Biochemist: The target is an SH3b domain-containing protein from Streptomyces termitum.

Target sequence: MAVKYYPVAPGYRLNVRSGPGTHYPVVRVLAEGATVPVHCQKPGEWVTGPYGTSCVWDSIGAGQYVSDSYVRTGSDGYVAPRCA

Starting nanobody, numbered sequentially along the chain: QVKLEESGGGSVQTGGSLRLTCAASGRTEDIYIMGWFRQAPGKEREFVSGITWKQGTPGYADSVKGRFTISRDNAKNTVDLQMNSLKPEDTAIYYCAADVWNSSLTVEPFFQYWGQGTQVTVSS

This is the structural model for those sequences.
């Protein structure tokens, strides 16, 4: 199945972490209006964002994770497979 | 399939405490996340607290941080929500919910199993 892209919440810049938590280093910062490929999703640190409080993190590339609470998937559920 | 049963609801005065318990039964080995949600009359259901099952990492909505504490007991398959410093705005039906891994996973809700709810009433 082709990887779907989802926008980052409007008005936010978003830290991309090397793992599923805020204790992992920031590896880059996404500009306002960015969209991200959600390859897989896995639990990590709980984060409160514009779409609620969640422990789900989205893998957007090798060693690249963002909190799902900042990604506008349009869903209250998983939109990609669980990460291996 | 997982079955969830809440207990511990009731009435207390402002500043009081209650402890809710959610007991999970059935195929509990695949539980990923347990959570508490609440719904007050005329309002939408909202997240209160959650805990990752294996790691025991807690999370809280901003409105309850510092007052509520979530914990789990993997041996008993229970999750507790200790609610301290209760306010009238905490009055709601509280629901236990579970996120269970499914090996045939397609798109599905983050929480697939829900309890019947338990009423919490906080009077002034």

Structural biologist: Every structure and outcome here is a computed prediction, not an experimental measurement.

Biochemist: The first trial is V107F, in the binder's CDR3, where Val107 only grazes the target's Tyr78 and Val79. How would it change engagement?

Structural biologist: It strengthens predicted engagement, so this design becomes the baseline, the best so far, on which the next replacement is made. Phe107 rests against target Val79, suggesting that a larger hydrophobic side chain reaches a surface valine scarcely can.

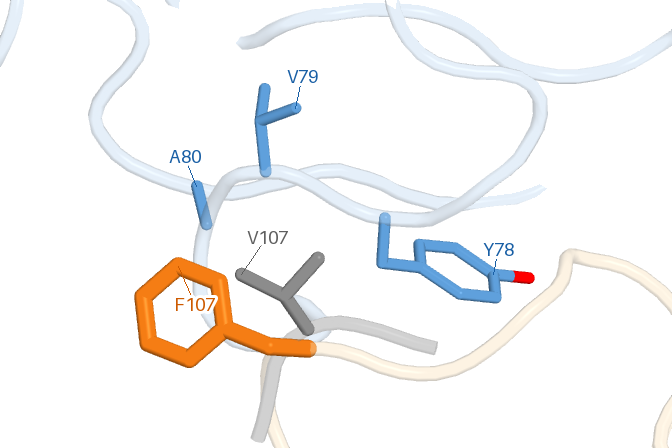
V107F, with the old side chain gray, the new one orange, and target Tyr78, Val79 and Ala80 blue. In every panel, a dashed line is a polar contact in that particular model; the discussion ignores those that don't recur across predictions.

Biochemist: Binder Phe110, also in CDR3, lies against target Val56, Asp76, Gly77 and Tyr78, with a backbone-to-backbone hydrogen bond to Asp76. Does F110L enhance binding?

Structural biologist: No, predicted binding is diminished. Leucine keeps Val56 and Tyr78 but loses Asp76 and Gly77, hydrogen bond included. It probably cannot span this patch as the flat ring does.

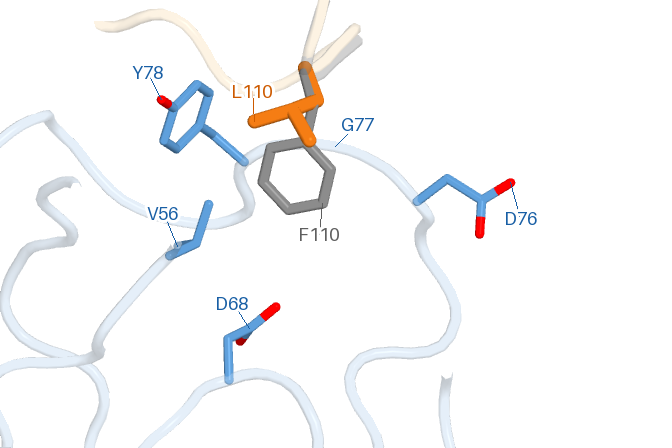
F110L beside target Val56, Asp76, Gly77 and Tyr78.

Biochemist: I need a binder at least as good as the baseline. Does F110Y, adding a hydroxyl to the ring on that same patch, clear the bar?

Structural biologist: No, it is predicted to fall short. Tyr110 keeps phenylalanine's contacts and adds hydrogen bonds to target Asp68 and the Gly77 backbone. The contacts don't explain the setback, though stripping water from the hydroxyl may cost more than those bonds repay.

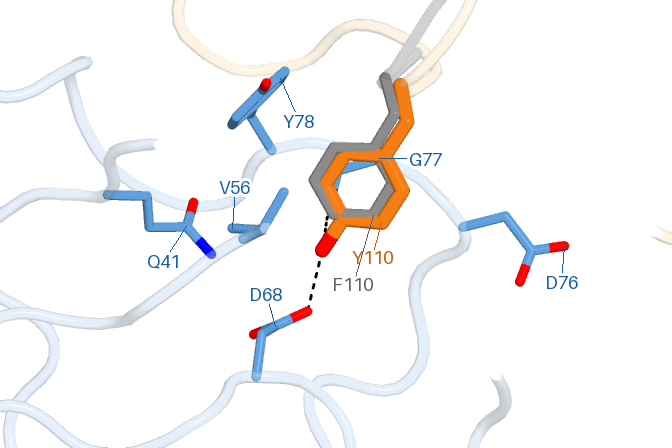
F110Y among target Val56, Asp68, Asp76, Gly77 and Tyr78.

Biochemist: In CDR2, Ile51 just brushes target Trp46. Were the binder to carry I51S, how would it fare?

Structural biologist: Likely worse than the baseline. Ser51 still brushes Trp46, and binder Trp101 gains contact with target Pro43, but binder Thr57 loses its backbone hydrogen bond to Trp46. Isoleucine's bulk may support the shape of CDR2.

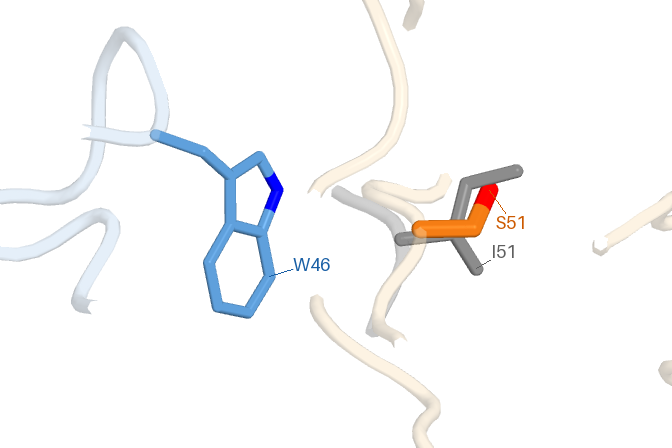
I51S near target Trp46.

Biochemist: F110R puts a positive charge where the binder's ring meets target Val56 and Asp76 through Tyr78. Is it an upgrade?

Structural biologist: No, a predicted downgrade. Arg110 covers the same residues, forms a salt bridge with target Asp68 and hydrogen-bonds to target Ser54, but the backbone bond to Asp76 disappears. As with tyrosine, new polar contacts seem a poor trade for a plain hydrophobic ring.

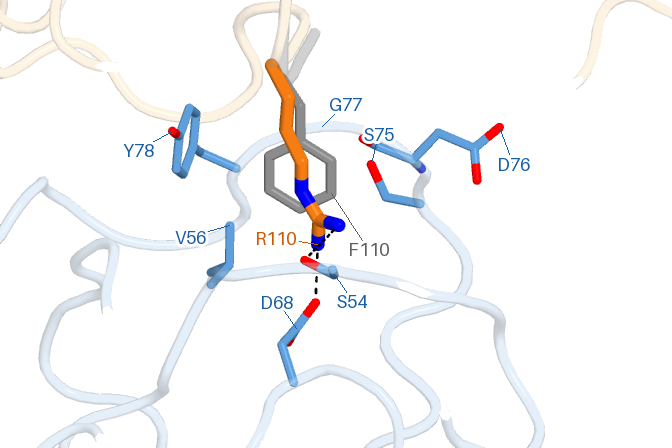
F110R with target Ser54, Val56, Asp68, Asp76 and Tyr78.

Biochemist: The binder's Tyr32, in CDR1, leans on target Pro43. What would Y32L do to engagement?

Structural biologist: It strengthens modelled engagement, and Y32L joins V107F in the baseline. Leu32 also leans on Pro43, so no new partner explains the gain. A smaller aliphatic side chain may simply fit better against the proline.

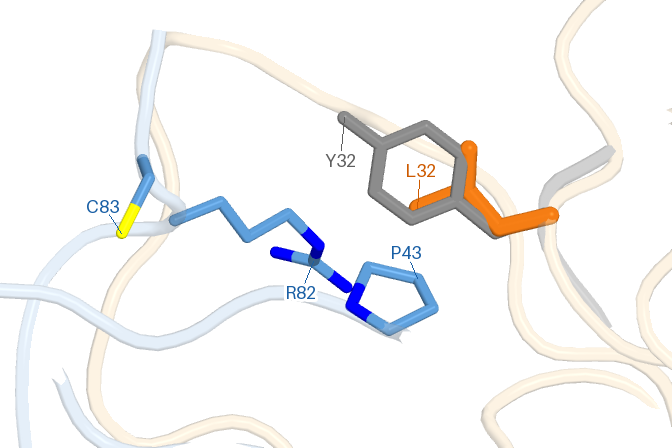
Y32L beside target Pro43, Arg82 and Cys83.

Biochemist: Pro58, in the binder's CDR2, has only marginal contact with target Trp46. Is binding enhanced by P58Q?

Structural biologist: No, it is essentially unaltered in the prediction, so proline stays. Gln58 is just as peripheral, which suggests the interface depends little on this side chain.

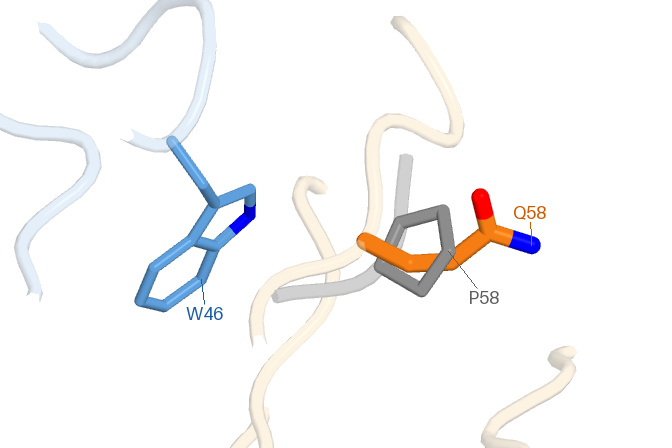
P58Q near target Trp46.

Biochemist: Binder Pro109, in CDR3, skims target Asp76, Gly77 and Tyr78. Is P109S at least as good as the baseline?

Structural biologist: Yes, a predicted match, though it isn't carried forward. Ser109 skims the same residues. Binder Phe107 gains contact with target Met1 but loses a backbone hydrogen bond to Tyr78, and binder Thr106 comes away from target Ala80 and Pro81. These shifts apparently matter little overall.

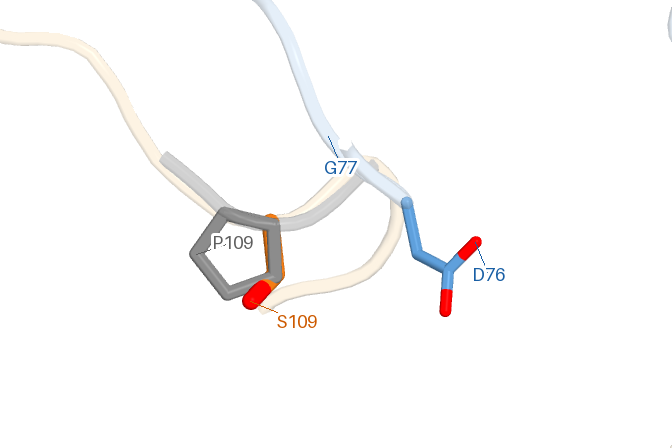
P109S beside target Asp76 and Gly77.

Biochemist: Gly50, in CDR2, makes only slight contact with target Trp46. How would the binder fare with G50L?

Structural biologist: Likely far worse than the baseline. No reliable bound arrangement emerges, so there are no new contacts to read. My inference is that a leucine side chain has no room here, near Trp46.

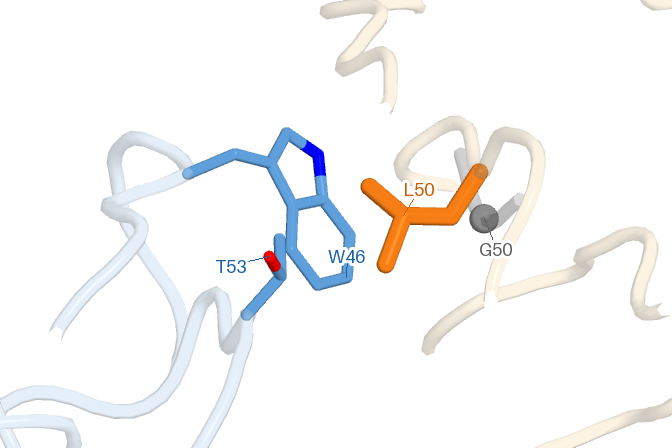
G50L with target Trp46 and Thr53.

Biochemist: Back to binder Pro109, at the fringe of target Asp76 through Tyr78. Is P109A an upgrade?

Structural biologist: No, a predicted sideways move, and the baseline stands. Ala109 remains at the fringe, while the binder's Thr106 contacts and Phe107 backbone bond drop out as they do with serine. Proline's rigidity seems dispensable here.

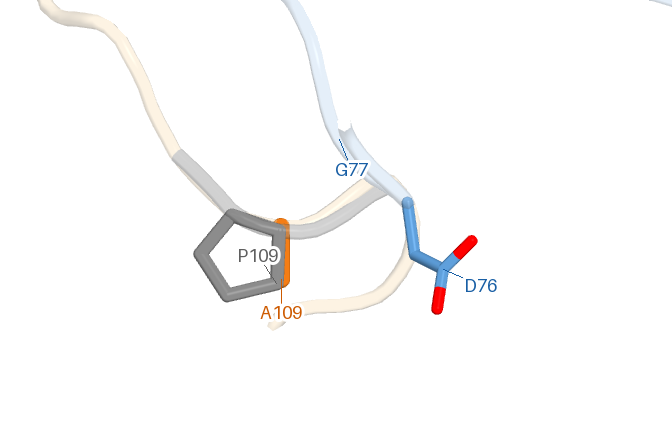
P109A beside target Asp76 and Gly77.

Biochemist: F110L comes up again, now with Leu32 in the binder. Phe110 still covers target Val56 and Asp76 through Tyr78. How does engagement change?

Structural biologist: It weakens in the prediction. Leu110 again holds only Val56 and Tyr78 and gives up the backbone bond to Asp76. The preference for the ring appears to survive the change in CDR1.

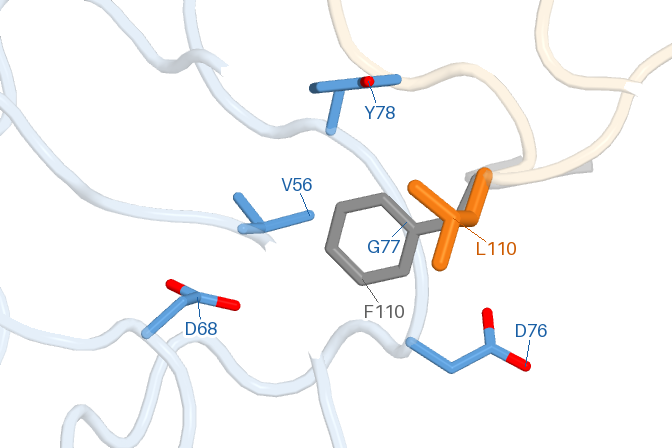
F110L among target Val56, Asp76, Gly77 and Tyr78.

Biochemist: Binder Asn102, in CDR3, hardly reaches target Arg82. Does N102S enhance binding?

Structural biologist: No, computed binding is essentially unaltered, and asparagine stays. Ser102 hardly reaches Arg82 either. Binder Thr106 loses target Ala80 and Pro81, and binder Phe107 its backbone bond to Tyr78, further suggesting that those contacts are expendable.

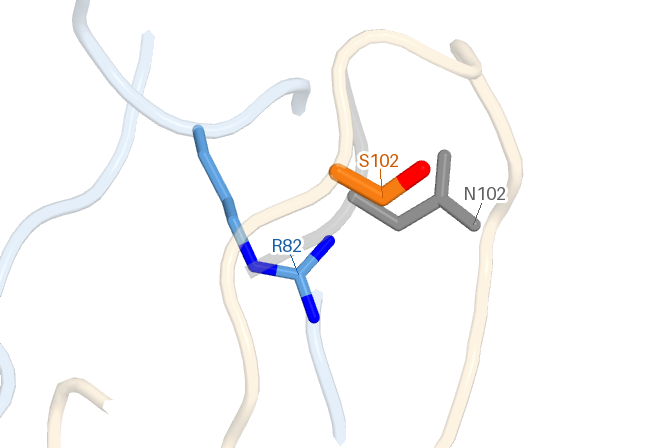
N102S near target Arg82.

Biochemist: G50V puts a branched side chain, smaller than leucine, where the binder's glycine grazes target Trp46. Does it meet the baseline's standard?

Structural biologist: No, it is predicted to fall far short, again without a trustworthy bound structure. Both replacements suggest that this position needs glycine's tiny size or its backbone freedom.

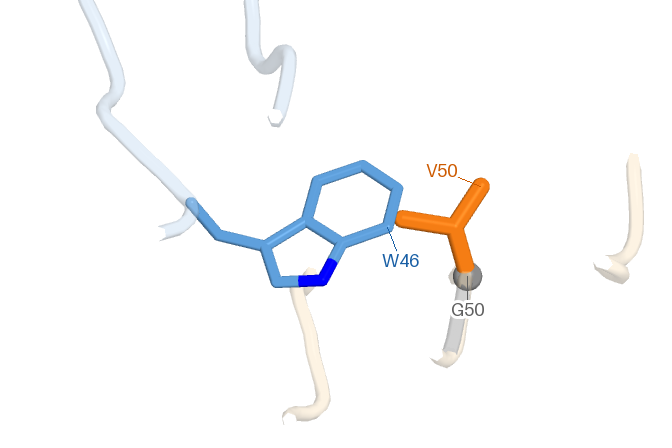
G50V laid onto the earlier design's pose, with target Trp46.

Biochemist: Binder Asp99, in CDR3, sits against target Tyr78, hydrogen-bonds to it, and forms a salt bridge with target Arg82. How would D99N fare?

Structural biologist: Likely far worse, and the binder cannot be placed with confidence. Asparagine is nearly the same size but lacks the charge and swaps an acceptor oxygen for a donor group. That points to the salt bridge, perhaps with the hydrogen bond, as an anchor.

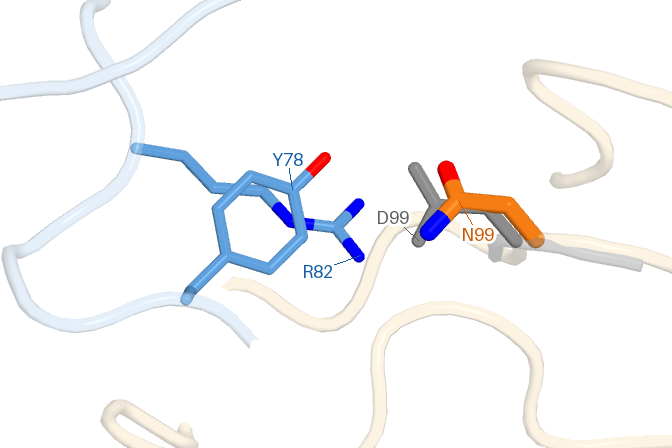
D99N with target Tyr78 and Arg82.

Biochemist: Binder Phe107 rests on target Val79 and shares a backbone hydrogen bond with target Tyr78. Is F107I an upgrade?

Structural biologist: No, it is modelled as a sideways move, so phenylalanine stays. Ile107 keeps the Val79 contact without the hydrogen bond, and binder Thr106 loses target Ala80. Hydrophobic reach beyond valine's seems to matter more than aromaticity.

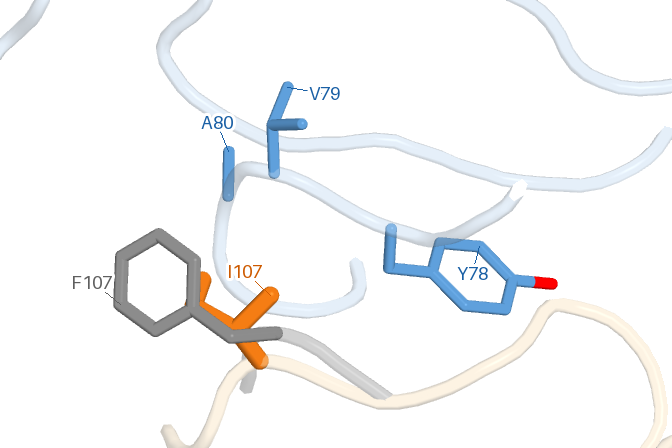
F107I beside target Tyr78, Val79 and Ala80.

Biochemist: L32F returns a ring to where binder Leu32 meets target Pro43. How would that affect engagement?

Structural biologist: It weakens predicted engagement, although Phe32 still meets Pro43. Both aromatic residues trail leucine, so the likely drawback is the ring's size or shape, more than tyrosine's hydroxyl.

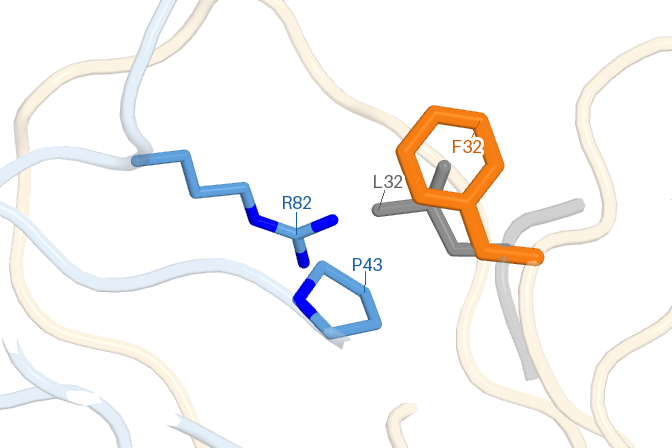
L32F beside target Pro43 and Arg82.

Biochemist: Thr52, in the binder's CDR2, lies against target Cys55. Is binding enhanced by T52L?

Structural biologist: Yes, predicted binding is greatly enhanced, and T52L enters the baseline. Leu52 stays against Cys55, and the binder's framework Tyr60 gains a backbone hydrogen bond to target Thr53. Binder Thr106 loses target Ala80, and binder Phe107 its backbone bond to Tyr78. Leucine may cover the nonpolar cysteine better and let the neighboring backbone settle against the target.

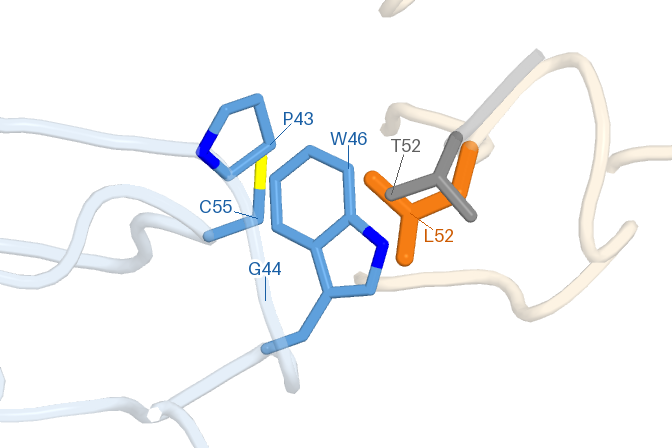
T52L among target Pro43, Gly44, Trp46 and Cys55.

Biochemist: Which design is best overall?

Structural biologist: The one carrying Y32L, T52L and V107F. It is predicted to bind far better than the start, with a confidently modelled interface.

Its sequence: QVKLEESGGGSVQTGGSLRLTCAASGRTEDILIMGWFRQAPGKEREFVSGILWKQGTPGYADSVKGRFTISRDNAKNTVDLQMNSLKPEDTAIYYCAADVWNSSLTFEPFFQYWGQGTQVTVSS

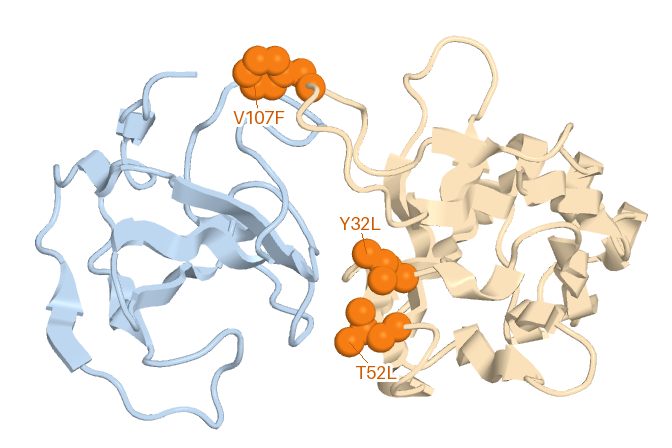
The whole final complex, target pale blue and binder pale orange, with the side chains from Y32L, T52L and V107F as orange spheres.

Biochemist: So what does this target want from a binder?

Structural biologist: The predictions favor two anchors in CDR3: a negatively charged Asp99 facing target Tyr78 and Arg82, and Phe110 spread across target Val56 and Asp76 through Tyr78. Around them, they favor leucine at binder position 52 against target Cys55, leucine at 32 against target Pro43, and phenylalanine or isoleucine at 107 against target Val79. Binder Ile33 and Phe47 also cover target Trp46, though no trial tests them.

They favor keeping the binder's Gly50 and Ile51 despite their scant contact, while positions 58, 102 and 109 tolerate the replacements tried. They argue against aromatic rings at 32, against leucine, tyrosine or arginine at 110, and most strongly against adding bulk at 50 or removing the charge at 99.